Nanobody recognition of a CdvA-like coiled coil

The target is a CdvA-like coiled-coil domain-containing protein from the TACK group.

Target sequence: MSVLNKIKSFFTKLFGTKQSAVGTVVEEKKEMHPLEVKMRELLKEKEIIRAEIENLEKLYDSGSITAMEHDKLMREKINKILEINREIAEIKRQLATEGILV

Starting nanobody (VHH), numbered sequentially along the chain: QVKLEESGGGLVQAGGSLRLSCAASGRTFSSYRMGWFRQTPGKERELVAAISRSGRGTHYADSVKGRFTISRDNAKSTVYLQMNSLKPEDTAVYYCAAGKFILDEAYWGPGTQVTVSS

None of these binders has been made or assayed, and all structures and binding effects are computed predictions.

1. M34L+F101W in the binder ranks better than the starting design and becomes the baseline. Position 34, in CDR1, has no lasting target contact as either residue. In CDR3, W101 lies against target R50 as the phenylalanine does. Its broader ring may suit the flat, charged end of the arginine better, but neither substitution can be credited alone.

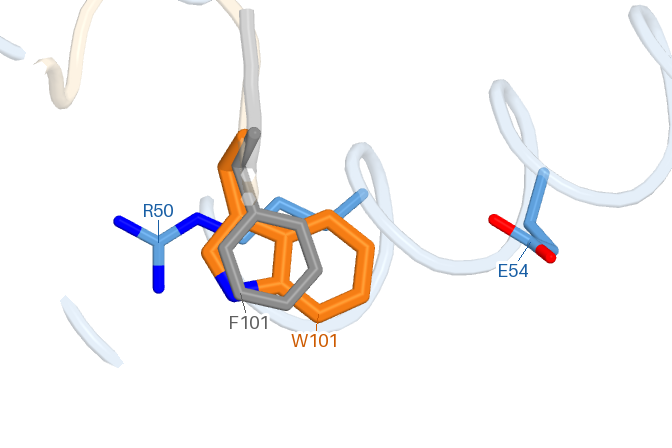
F101W beside target R50 and E54, with the old side chain gray, the new one orange and target residues blue. Throughout, dashed lines are the polar contacts of just the one model drawn; some don't hold up in repeat predictions, and the text doesn't count them.

2. R33Q+R53Y is predicted to be severely damaging. In the baseline, R33 of CDR1 forms salt bridges with target E54 and E57, and R53 of CDR2 pairs with E54. Q33 finds no steady partner, Y53 only grazes target D61, and the binder shifts, rearranging its CDR3 contacts. Removing two positive charges opposite an acidic stretch of helix is the likely cause.

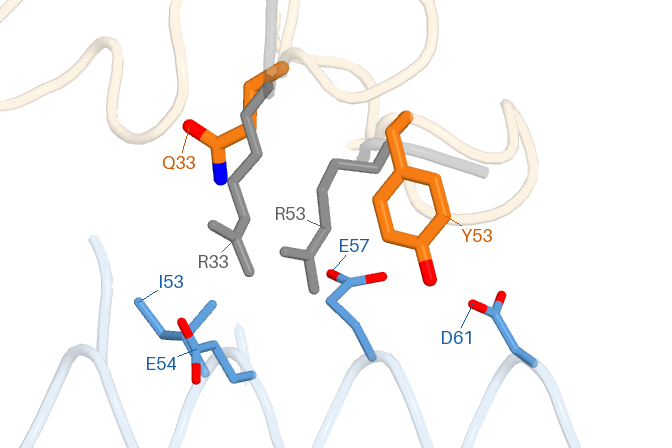
R33Q+R53Y with target I53, E54, E57 and D61.

3. S52H scores far below the baseline. The small CDR2 serine rests against target E57, whereas the histidine mutant cannot be placed reliably on the target. A rigid ring may be hard to accommodate in this space.

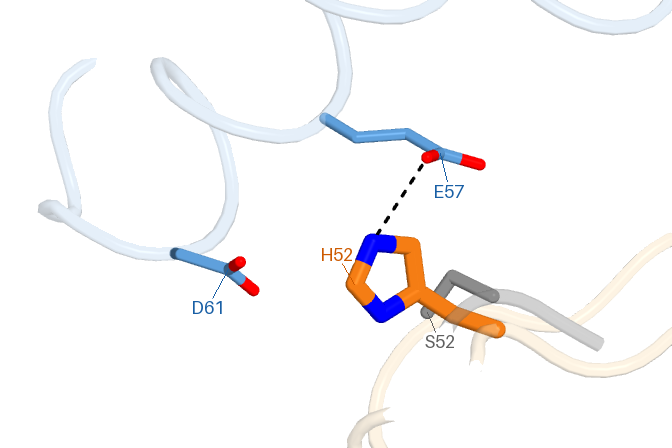
S52H near target E57 and D61.

4. I102D brings a large predicted loss. The CDR3 isoleucine makes a hydrophobic contact with target I78, and with aspartate no dependable binding arrangement emerges. A carboxylate here would probably give up water without gaining a suitable partner.

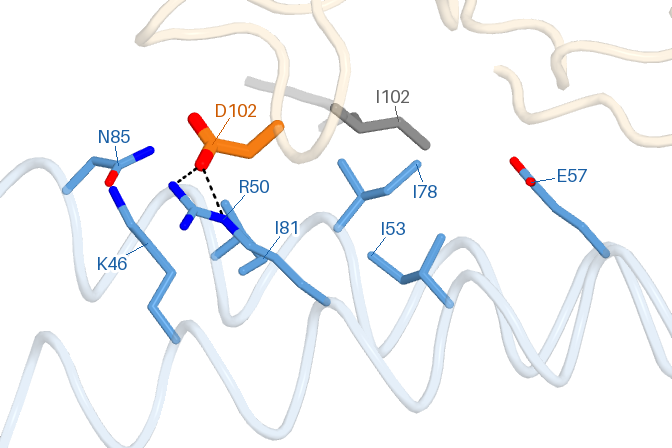
I102D among target residues including I53, I78 and I81.

5. S54D is predicted to diminish binding sharply. The CDR2 serine forms a hydrogen bond with target D61. Aspartate would replace that donor with a second negative charge, so repulsion is plausible, although the mutant's placement is too uncertain to show it.

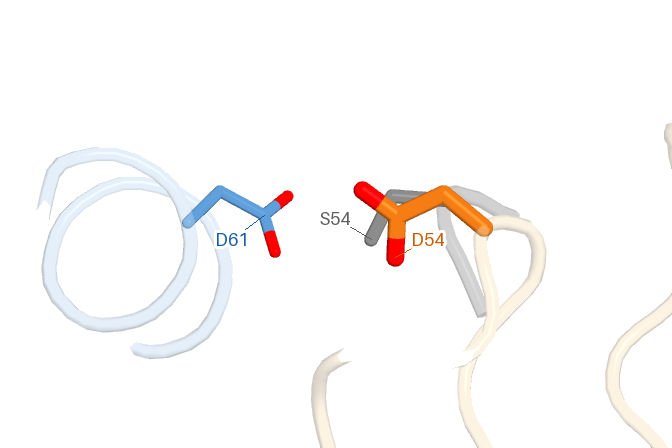
S54D opposite target D61.

6. S54R+I102A ranks far worse than the baseline. It removes the hydroxyl that bonds to target D61 and shortens the side chain that meets target I78, and no convincing complex results. Arginine could in principle pair with D61, but its bulk, the smaller hydrophobic surface at 102, or both may outweigh that attraction.

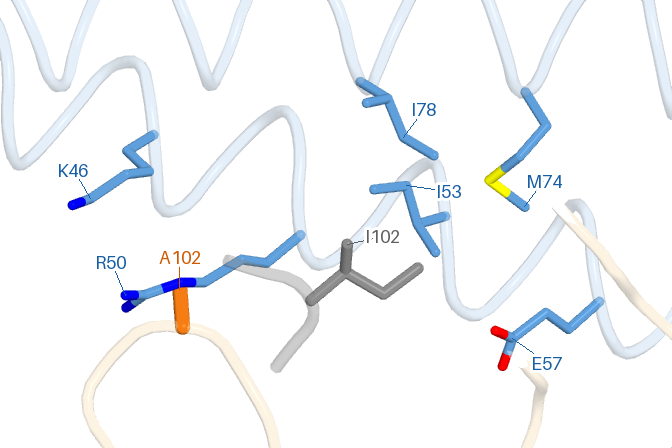
I102A laid onto the baseline pose, with target residues including I53, M74 and I78.

7. R33S is predicted to be highly damaging. Serine has neither the charge nor the reach to reproduce the salt bridges to target E54 and E57, and the binder's position becomes uncertain. With R53 retained, this mutant isolates the importance of R33 in a way that mutant 2 does not.

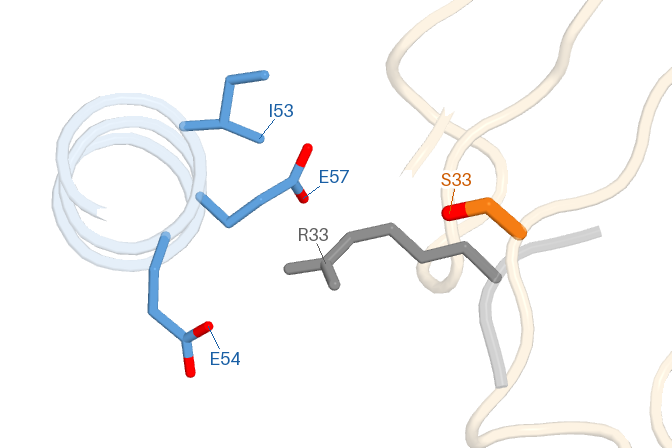
R33S facing target I53, E54 and E57.

8. G57R+H59R, both in CDR2, scores far below the baseline. G57 only brushes target Y60 and H70, while H59 lies against target R75 and I78. The mutant has no well-defined binding mode. Crowding at 57 and a positive charge brought near target R75 are both possible causes.

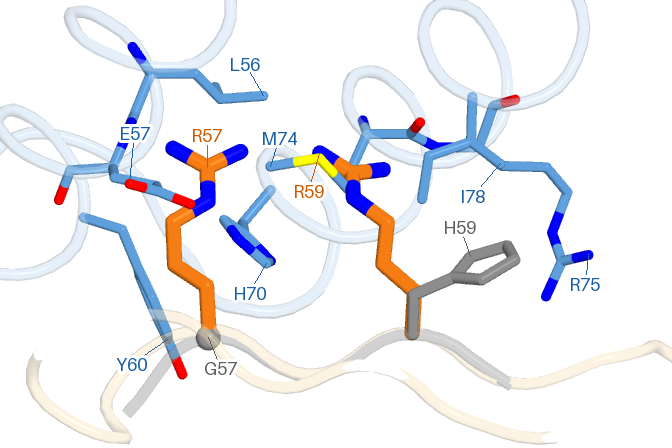
G57R+H59R laid onto the baseline pose, with target residues including Y60, H70, R75 and I78.

9. S52E is predicted to be advantageous and joins the baseline. Glutamate keeps the serine's contact with target E57 but puts like charges close together, so local chemistry does not explain the gain. Elsewhere, binder W101 gains contact with target I53, and L103 replaces I102 against target I78. Binder D104 adds a salt bridge to target K46 while ceasing to lie against target R50. This CDR3 rearrangement may compensate for the repulsion.

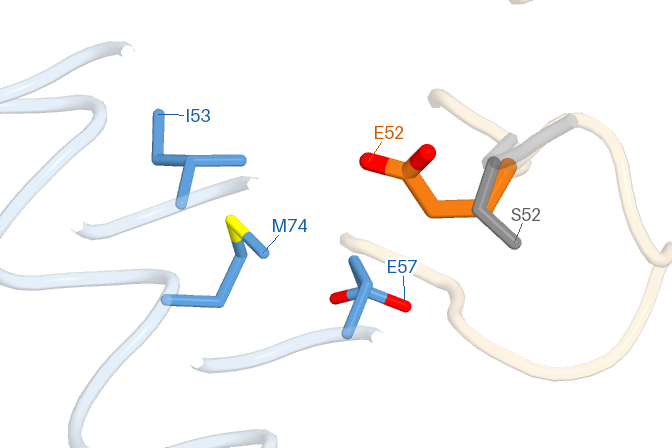
S52E with target I53, E57 and M74.

10. E52Y+G57D gives a large predicted loss. In the baseline, E52 presses against target E57, and G57 lightly touches target E57, Y60 and H70. The mutant cannot be positioned with confidence. A ring at 52 recalls S52H, but aspartate at 57 also adds bulk and negative charge near a glutamate, so either could be responsible.

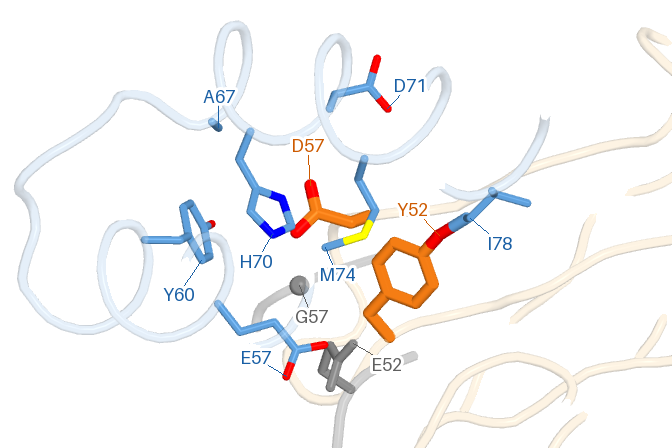
E52Y+G57D among target residues including E57, Y60, H70 and M74.

11. G57S ranks far worse than the baseline. Serine turns glycine's glancing contacts into hydrogen bonds with target E57 and H70, but neighboring binder R56 loses its hydrogen bond to the backbone of target Y60. The loop may depend on glycine's small size or backbone freedom, and new hydrogen bonds need not repay a disturbance next door.

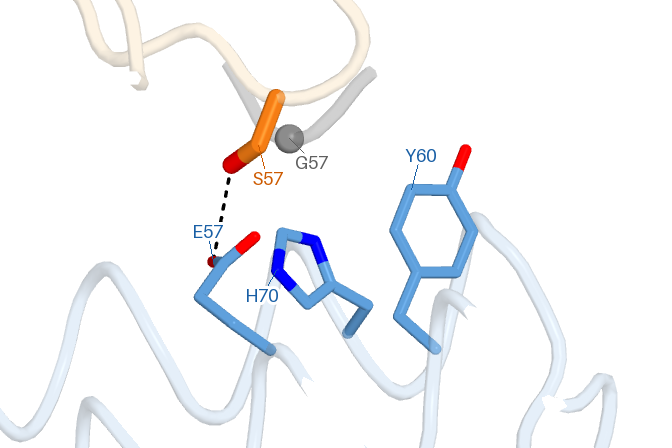
G57S beside target E57, Y60 and H70.

12. E52S+A106P is predicted to boost binding and becomes the baseline. The restored serine touches target E57 without repelling it. Binder D104 again lies against target R50, while framework K65 loses its salt bridge to target D71. Position 106, in CDR3, has no steady target contact before or after. Yet proline is the only difference from the lower-ranked mutant 1, which points to an indirect benefit, perhaps a stiffer loop.

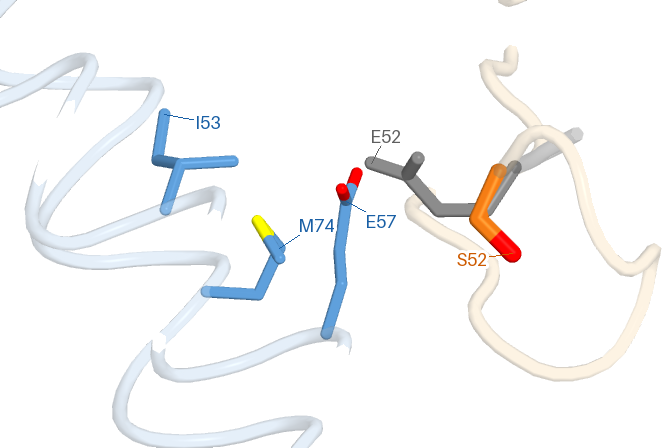
E52S with target I53, E57 and M74.

13. R53K+W101Y scores below the baseline. R53, which now pairs with target E57, gives way to a lysine that pairs with target E54. W101 spans target R50, I53 and E54, whereas tyrosine retains only R50. Reduced ring coverage or the relocated salt bridge could explain the loss, even though both substitutions preserve chemical class.

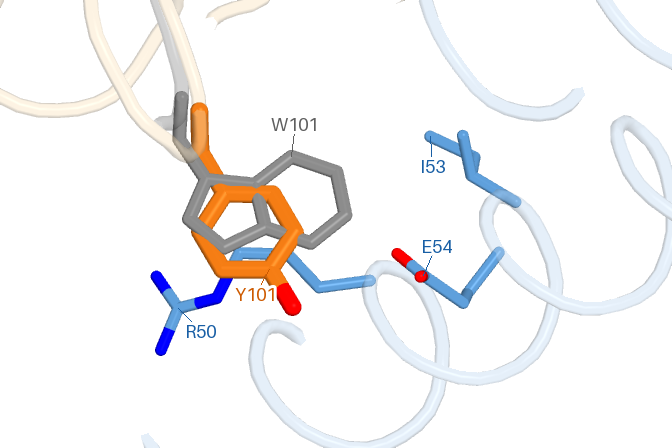
W101Y against target R50, I53 and E54.

14. R56Y is predicted to be damaging. The CDR2 arginine lies along target Y60 and D61, donating a hydrogen bond to the backbone of the first and forming a salt bridge with the second. Tyrosine keeps only the packing against Y60, which suggests that a ring cannot replace the polar interactions.

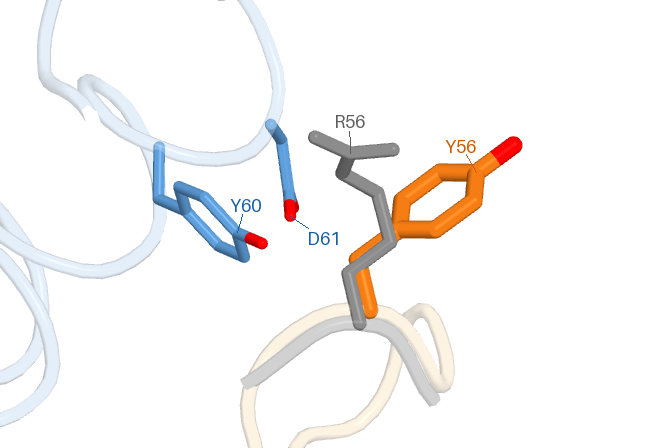
R56Y beside target Y60 and D61.

15. S52H+K100H ranks far below the baseline. S52 sits against target E57, while K100 of CDR3 only skims target E54, and the mutant yields no trustworthy complex. S52H alone behaves similarly in mutant 3, so it may suffice to explain the loss, leaving the effect of K100H unresolved.

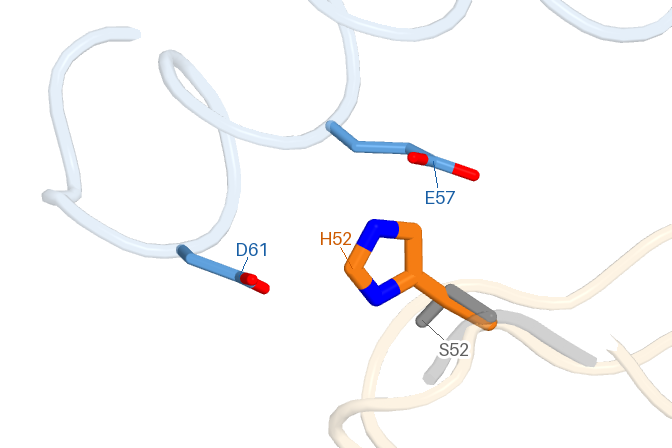
S52H laid onto the baseline pose, near target E57 and D61.

16. R56K is predicted to be tolerated, ranking about level with the baseline, which keeps arginine. Lysine still lies along target Y60 and D61. It lacks arginine's salt bridge and bond to the Y60 backbone but forms a hydrogen bond to the D61 backbone. Compared with R56Y, this suggests that a long, flexible, positively charged donor matters more than the exact bonds.

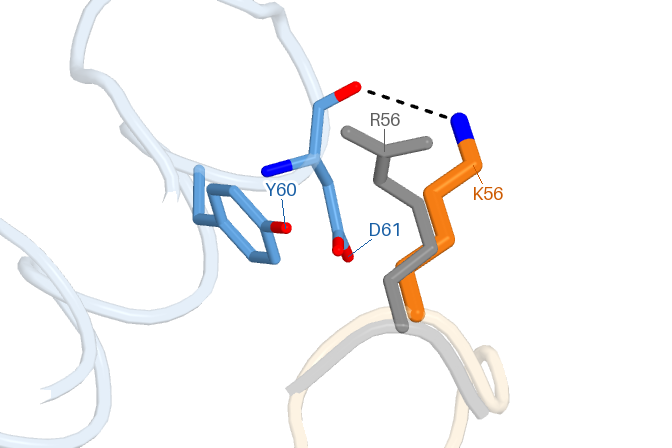
R56K beside target Y60 and D61.

The best design is mutant 12, which carries M34L+F101W+A106P relative to the start. It ranks far better than the starting nanobody, and its interface is predicted with confidence.

Final sequence: QVKLEESGGGLVQAGGSLRLSCAASGRTFSSYRLGWFRQTPGKERELVAAISRSGRGTHYADSVKGRFTISRDNAKSTVYLQMNSLKPEDTAVYYCAAGKWILDEPYWGPGTQVTVSS

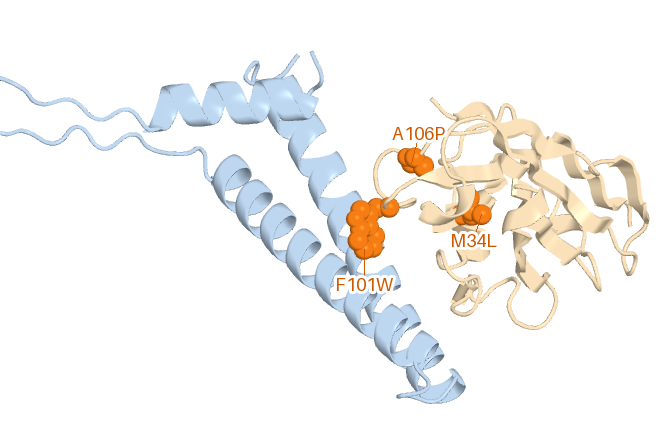
The final complex, with the target pale blue, the binder pale orange and the side chains of M34L+F101W+A106P as orange spheres.

The predictions favor a binder that meets the target's acidic helical stretch of E54, E57 and D61 with positive charges and hydrogen-bond donors. Binder R33 and R53 pair with target E57, while S54 and an arginine or lysine at 56 engage target D61. Binder acids answer the target's basic residues, D104 pairing with K46 and R50, and framework D62 with R75.

Packing completes the modelled interface. A broad aromatic side chain at binder 101 covers target R50, I53 and E54, hydrophobic L103 meets target I81 and L82, and H59 rests on target R75 and I78. The predictions also favor proline at binder 106, glycine at 57 and isoleucine at 102, although none makes a firm target contact in the final complex. They argue against removing the charge at binder 33, placing a ring at 52 or 56, introducing aspartate at 54 or 102, or adding even a small side chain at 57.